# A minibinder against an Archangiaceae J domain-containing protein

The target is a J domain-containing protein from Archangiaceae; the sequence may be only one domain of it. Its site is mostly helical and mixes aromatic, aliphatic and charged side chains from two stretches far apart in sequence.

Target: MSQDAPPDQTPPPNPFEVLGLQGTEDLPAIRKAFLRIAAQSHPDRLRTRPPEEKAQALEVFLAAKKAFETLSQPDKRREWSEKMAPAKLRPSIPVRPGSAPTPAFGVPVYVPSPRPPPDTAAQQLYKLGMLALEAQDYGKALGMFSRAARLLPTPRYQAMELVCRGHQYLSTRFFDRARESFEQALQLHPECREARASLELVDKQSGRYLKGR

Starting binder, 94 residues: QTIRMLPIVRQGDDTITVEVNLIIIDDDDDDDVFVSVETEFDPQGRPLRGSSQLPPGVTAELFAEPRSPNVLQVGVEVTRNDRLIILGFRVPLQ

Backbone model:
Amino acid sequence: MSQDAPPDQTPPPNPFEVLGLQGTEDLPAIRKAFLRIAAQSHPDRLRTRPPEEKAQALEVFLAAKKAFETLSQPDKRREWSEKMAPAKLRPSIPVRPGSAPTPAFGVPVYVPSPRPPPDTAAQQLYKLGMLALEAQDYGKALGMFSRAARLLPTPRYQAMELVCRGHQYLSTRFFDRARESFEQALQLHPECREARASLELVDKQSGRYLKGR
Amino acid sequence: QTIRMLPIVRQGDDTITVEVNLIIIDDDDDDDVFVSVETEFDPQGRPLRGSSQLPPGVTAELFAEPRSPNVLQVGVEVTRNDRLIILGFRVPLQ
């Protein structure tokens, strides 16, 4: 006699149902529903809870993440939406004979707008980059220098991008990547005092970190 | 800007798989951004394979450097709106 029960063949849940949705939502609404579940399931919110509840919260997060990944694909979103709302008949809007004609719009006439001179716009972005650098906001500074370099490629702007990237690596203890970024900045712009000073800082910080830990 | 990070680490026999989940909350934008990136590393921190879930206009990459024979420093690099975010954490090896 067989002792084994057949396996449970529960169908997978609809991703819209996993996220508590109706099946008609657009991607921004789907993302918002996922992020709400993710915030409720985050382990930091459950830090004082028993391990079983933390494991359940992780399972909830992973299920919600899989549902969000599925619905982020437009073909899958449409497929699962149809499973939530069976097909309905939609009445057509009848076309009335003799309706007022729609004005014919030709191909839009493209009128080029005046552009600021690239070196003036690049100089403004460079100034904003230097302000962000002074505030030690290396991510913002990098963005400003990158935009300046796209408008007017100069060794100074490109070197400052690398200086900002190097400081991001340094603050996260990636000493080899930081050094490489600063060395590349000096290859592009040998007079970059910021890169030279930053290499000295990498040597100091890597020596302290590696020796003291 | 506020960043919430959930790293998930899976130890294999000769590899380590790191999955980083980020929620980026921008005070100036009502839409939060979700980034997910996964990379399988060898014990020396070399990437073997990976996958990602990235919104348009976002890039993300995991990378690693050895810290000791038993520890990798793992980082995630995210670029969004021409801004760079780098986060790092230690991953013990078994």

All structures and outcomes here come from prediction, not laboratory measurement. Each variant is compared with the parent sequence, the best design so far, and substitutions are always in the binder.

## The strands facing the target's aromatic residues

The first variant combines p.Glu65Tyr and p.Glu77Phe. Glu65 lies against target Phe174, near Asp176, and hydrogen-bonds to the Arg177 backbone; Glu77 forms a salt bridge with target Arg165 and a hydrogen bond with Tyr169. The predicted effect is strongly negative. No reliable binding arrangement emerges, possibly because phenylalanine cannot replace Glu77's polar bonds, though either substitution could be responsible.

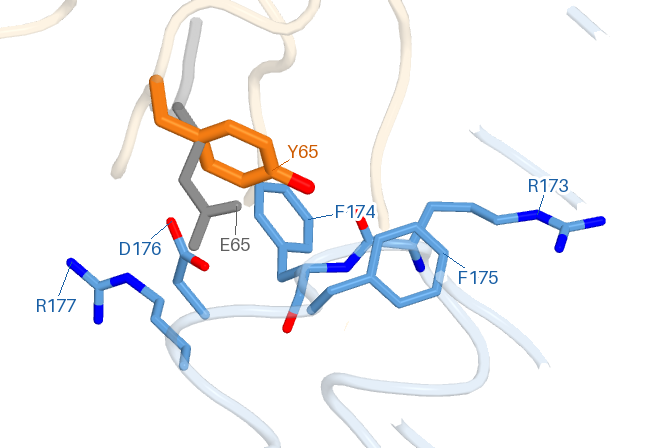
Close-up of p.Glu65Tyr overlaid on the earlier pose, with the old side chain gray, the new one orange and target residues Arg173 to Arg177 blue. Each close-up shows one of several predicted models, with close polar atoms joined by dashes; the text follows the consensus of the predictions, so the two can differ.

Next come p.Asn21Trp and p.Val74Ile. Asn21 rests on target Phe61 and hydrogen-bonds to Lys65, while Val74 grazes target Phe174. The pair is predicted to be harmless. Trp21 packs against target Phe34 and Phe61, perhaps offsetting the lost hydrogen bond, and Ile74 stays peripheral.

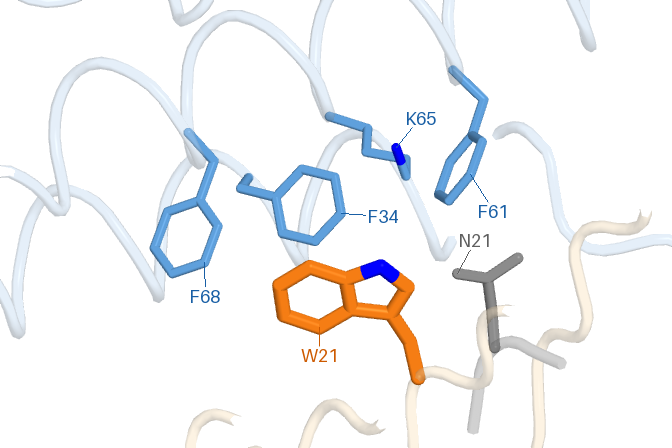
p.Asn21Trp with target Phe34, Phe61, Lys65 and Phe68.

With p.Arg4Met and p.Phe63Trp, the binder replaces an arginine lacking steady contact and a ring nestled against target Tyr169, Phe174 and Arg177. Predicted binding is essentially unchanged. Trp63 keeps the same partners, suggesting room for a larger ring, and Met4 only brushes target Pro43.

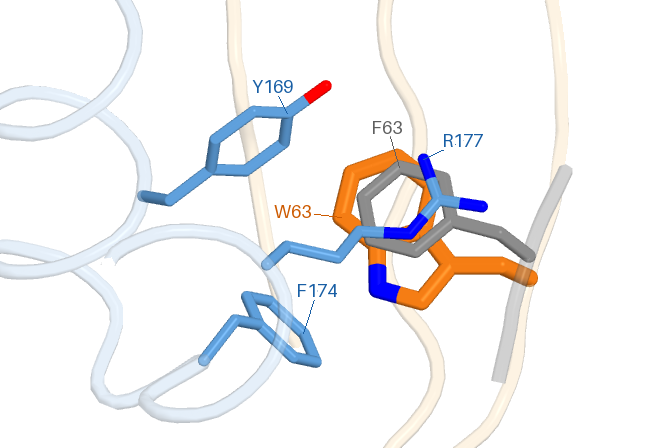
p.Phe63Trp with target Tyr169, Phe174 and Arg177.

The substitution p.Phe63Glu changes that same ring, while p.Asp82Ser alters a loop residue that pairs with target Arg150 and bonds backbone to backbone with Gly143. A large predicted loss follows. The model cannot place the binder confidently. Losing aromatic packing or the salt bridge could each explain this.

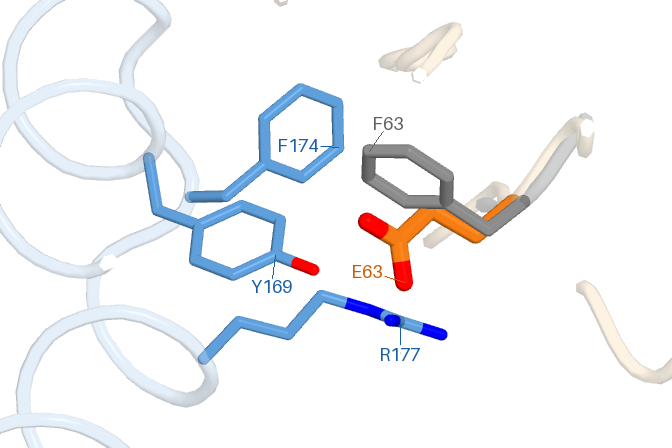
p.Phe63Glu overlaid on the earlier pose, with target Tyr169, Phe174 and Arg177.

Another variant pairs p.Phe63Tyr with p.Glu65Lys, changing both neighbors on strand 5 that lie against target Phe174. It performs on a par with the parent sequence in silico. Tyr63 preserves the ring's contacts, and Lys65 of the binder packs against target Arg173 and Phe174, bonding to the former's backbone. Position 65 apparently does not require an acid.

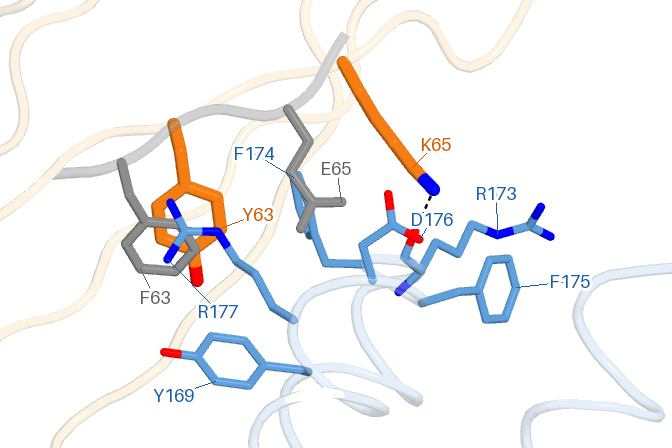
p.Glu65Lys and p.Phe63Tyr with target Tyr169 and Arg173 to Arg177.

On strand 6, p.Gly75Ile replaces a glycine in faint contact with target Phe174. This is expected to hurt. The complex becomes uncertain, so new contacts cannot be assigned; a branched side chain may crowd the space glycine leaves for the target's ring.

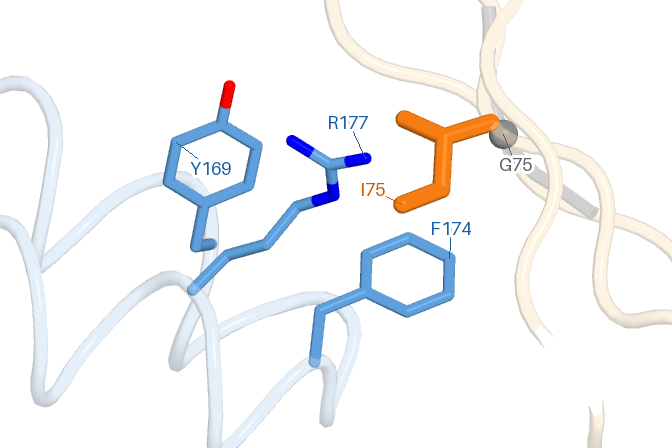
p.Gly75Ile with target Tyr169, Phe174 and Arg177.

On strand 7, p.Leu84Phe enlarges a residue packed against target Leu142, Arg165 and Gln168. The predicted effect is neutral. Phe84 touches target Leu142, Arg165 and Tyr169 and retains the backbone hydrogen bond to Gln168, so either hydrophobic side chain seems adequate.

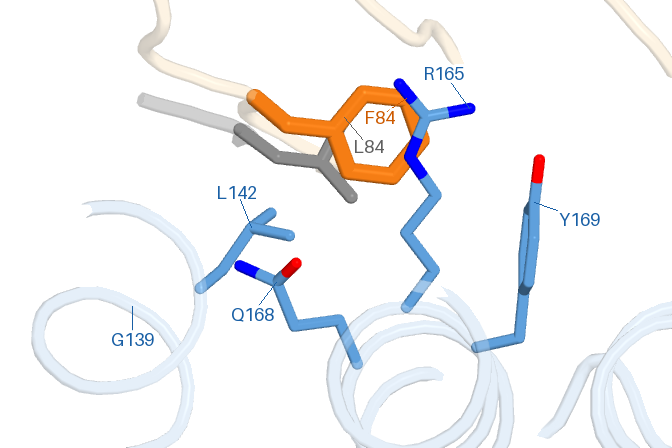
p.Leu84Phe with target Gly139, Leu142, Arg165, Gln168 and Tyr169.

## Around target Glu69, Thr172 and His42

Two glutamines change in p.Gln53Asn and p.Gln73Arg. Gln53 lies on target Glu69, and Gln73 packs against target Phe174 while hydrogen-bonding to the Thr172 backbone. The variant outperforms in silico and becomes the parent sequence. Arg73 keeps both interactions, Asn53 only skims target Phe68 and Glu69, and binder Glu61 gains a salt bridge with target Arg177. These contacts do not reveal which substitution helps.

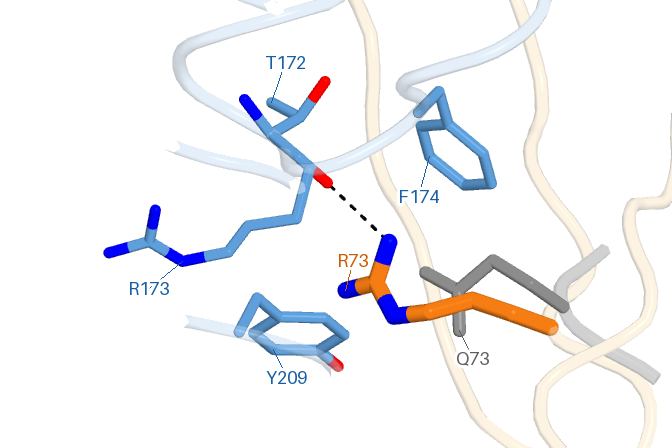
p.Gln73Arg with target Thr172, Arg173, Phe174 and Tyr209.

The next variant carries p.Ile8Val, at a light contact with target Leu58 and Leu62, and p.Arg73Ile, at the residue bonded to target Thr172. It is predicted to be very harmful. Val8 still grazes Leu58, and Ile73 packs on Phe174 but loses the hydrogen bond. Glutamine and arginine can both donate that bond, making its loss a plausible cause, although Val8 may contribute.

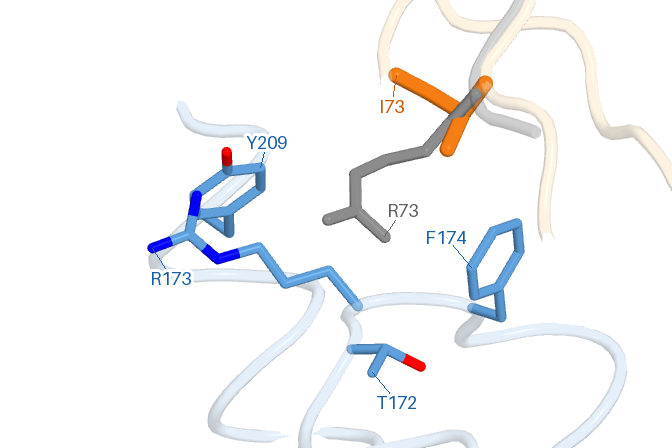
p.Arg73Ile with target Thr172, Arg173, Phe174 and Tyr209.

In p.Arg4Ile and p.Leu87Tyr, the original arginine now rests on target His42 and the leucine just reaches target Phe174. Neither gain nor loss is predicted. Both replacements keep those modest contacts, suggesting tolerant positions.

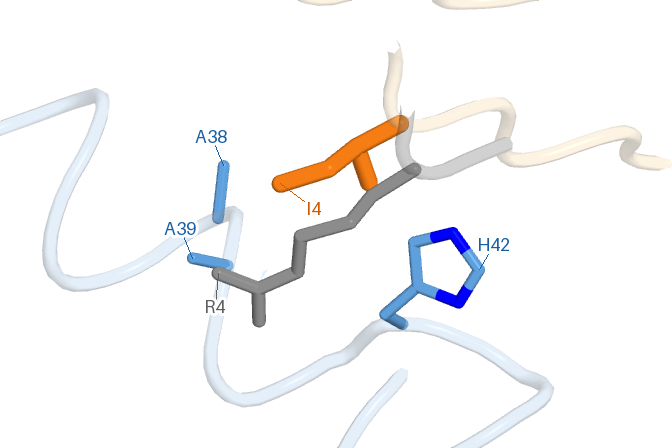
p.Arg4Ile with target Ala38, Ala39 and His42.

On strand 4, p.Asn53Phe replaces the short amide that skims target Phe68 and Glu69. The substitution is predicted to be helpful and is carried forward. Phe53 packs against target Phe68, Glu69 and Ser72, probably covering helical surface that asparagine leaves exposed.

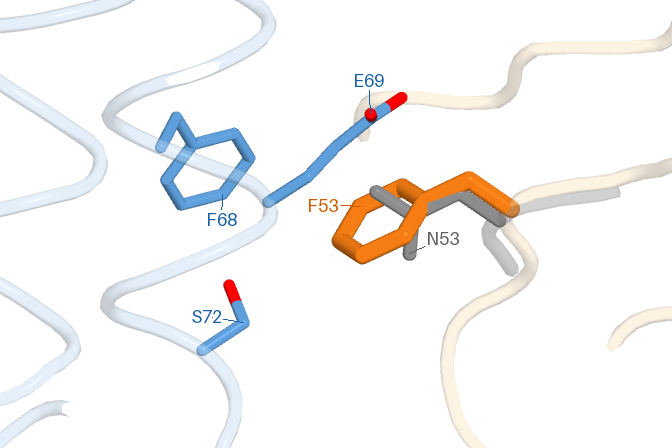
p.Asn53Phe with target Phe68, Glu69 and Ser72.

## Charged contacts and the ends of the sheet

A further variant joins p.Arg67Glu to p.Leu84Phe. Arg67 bonds to the target Arg173 backbone and leans on Tyr209; Leu84 sits against target Leu142, Arg165 and Gln168. Predicted binding holds level. Glu67 hydrogen-bonds to target Tyr209 and, through its backbone, Arg213, perhaps compensating for the lost bond. Phe84 again adds target Tyr169 without evident benefit.

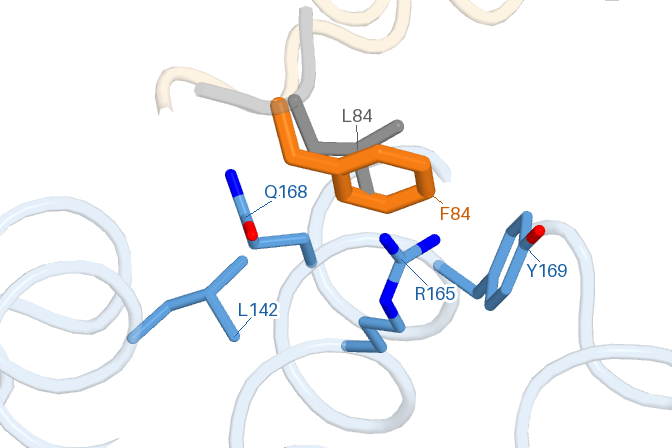
p.Leu84Phe with target Leu142, Arg165, Gln168 and Tyr169.

For p.Leu6Gln and p.Asp31Lys, the starting points are a leucine packed against target Pro43 and Phe61 and a loop aspartate just touching target Arg31. The result is a predicted loss. The binder shifts: Gln6 merely brushes target Leu35, Lys31 has no steady partner, and binder Glu19 and Asn21 lose their bonds to target Lys65. Removing a hydrophobic anchor may be the cause, as may placing a positive charge near arginine.

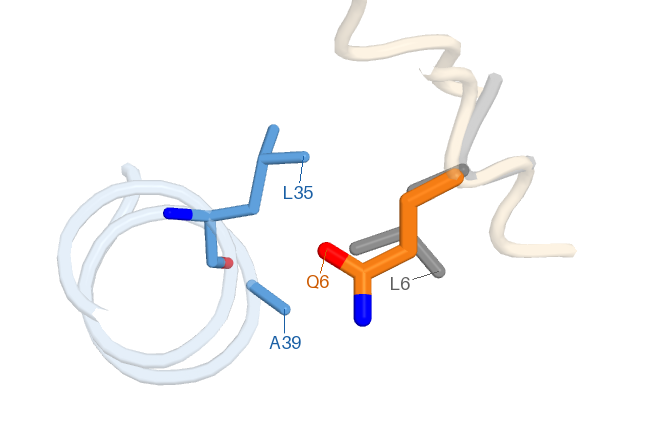
p.Leu6Gln with the old binder overlaid on the new pose, showing target Leu35 and Ala39.

The substitutions p.Glu61Arg and p.Glu77Lys reverse two charges. Both glutamates form salt bridges with target Arg177, and Glu77 also engages target Arg165 and Tyr169. This variant underperforms badly in silico. The binder docks differently, with Arg61 on target Tyr110 and Lys77 lacking stable contact. Repulsion from the target's arginines is a likely explanation.

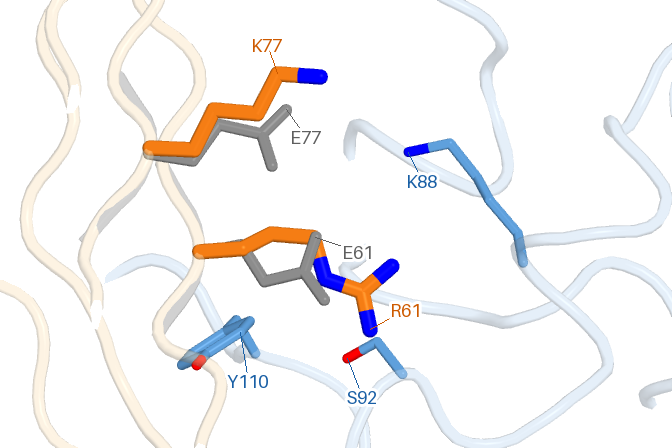
p.Glu77Lys and p.Glu61Arg with the old binder overlaid on the new pose, showing target Lys88, Ser92 and Tyr110.

Next, p.Thr79Glu and p.Gly88Pro replace a threonine with no consistent contact and a glycine at the edge of target Phe174. The predicted effect is positive, and both enter the parent sequence. Glu79 forms a salt bridge with target Arg165, while Pro88 packs against target Thr172 and Phe174. Charge pairing and added packing could both contribute; neither is tested alone.

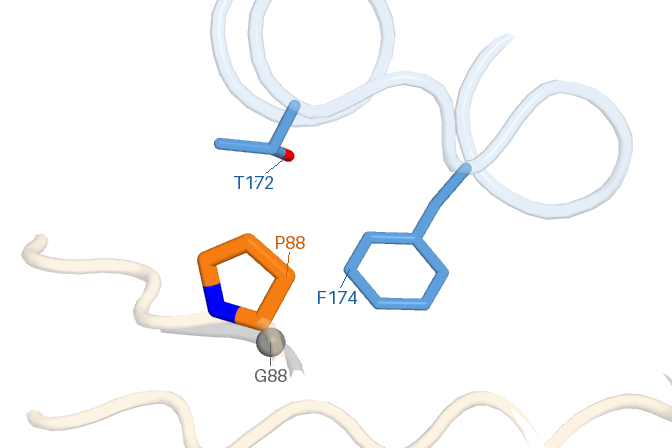
p.Gly88Pro with target Thr172 and Phe174.

By itself, p.Arg67Glu changes a residue now hydrogen-bonded to target Tyr209. It is expected neither to help nor to hurt. Glu67 keeps that bond and packs against the ring, so the sign of the charge seems to matter little here.

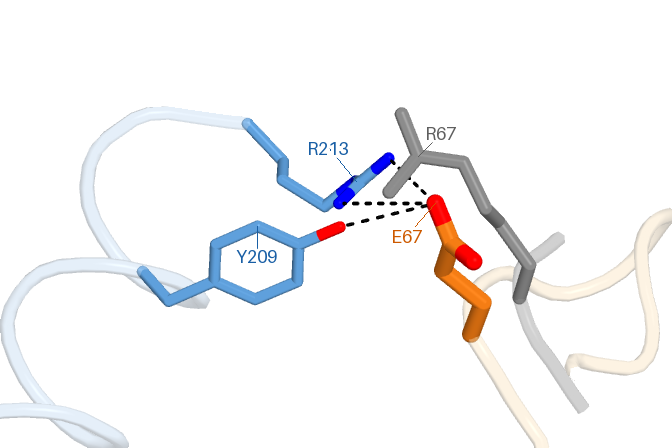
p.Arg67Glu with target Tyr209 and Arg213.

In p.Met5Phe and p.Ser36Glu, the methionine grazes target His42 and the serine hydrogen-bonds to target Lys65. The combination is predicted to be harmful. Phe5 only brushes target His42 and Asp44. Glu36 gains a salt bridge with target Lys65 but sits near target Glu69, and binder Arg4 approaches target Arg45. These like charges may outweigh the new pairing, though neither substitution is isolated.

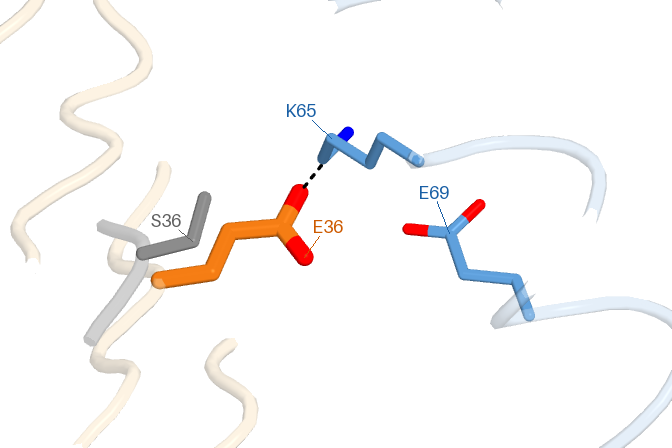
p.Ser36Glu with target Lys65 and Glu69.

## The whole interface

The best design carries p.Gln53Phe, p.Gln73Arg, p.Thr79Glu and p.Gly88Pro. It shows a large predicted gain over the starting binder, with a confidently modelled interface.

Final binder: QTIRMLPIVRQGDDTITVEVNLIIIDDDDDDDVFVSVETEFDPQGRPLRGSSFLPPGVTAELFAEPRSPNVLRVGVEVERNDRLIILPFRVPLQ

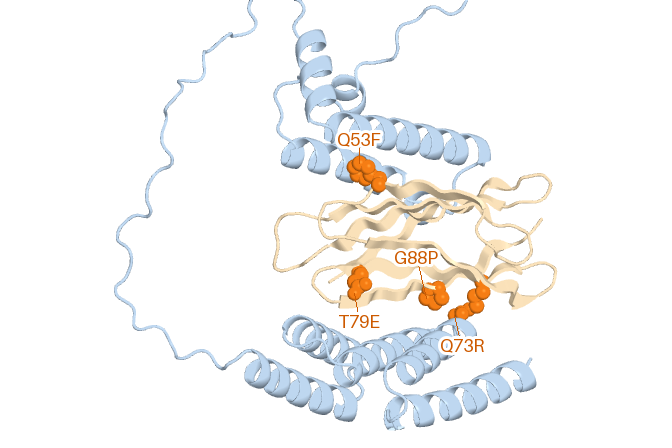
The final complex, with the target pale blue, the binder pale orange and side chains that differ from the start shown as orange spheres.

Against the target's N-terminal stretch, the predictions favor an aromatic ring at binder position 53, beside target Phe68, Glu69 and Ser72; this is the only gain traced to a single substitution. Binder Leu6, Ile8, Ile23 and Phe34 supply further hydrophobic packing, while binder Glu19, Asn21 and Ser36 engage target Lys65.

Around target Tyr169 and Phe174, they favor an aromatic residue at binder position 63, glycine at 75, a hydrogen-bond donor at 73 and hydrophobic side chains at 84 and 86, with proline at 88 a plausible addition. Acids at binder positions 61, 77, 79 and 82 complement target Arg177, Arg165 and Arg150. Binder positions 4 and 67 appear flexible in their requirements.

The predictions argue against bulk at binder position 75. With less certainty, since the substitutions come in pairs, they also disfavor replacing the acids that face the target's arginines, making position 6 polar or 63 acidic, removing the donor at 73, and placing an acid at 36 beside target Glu69.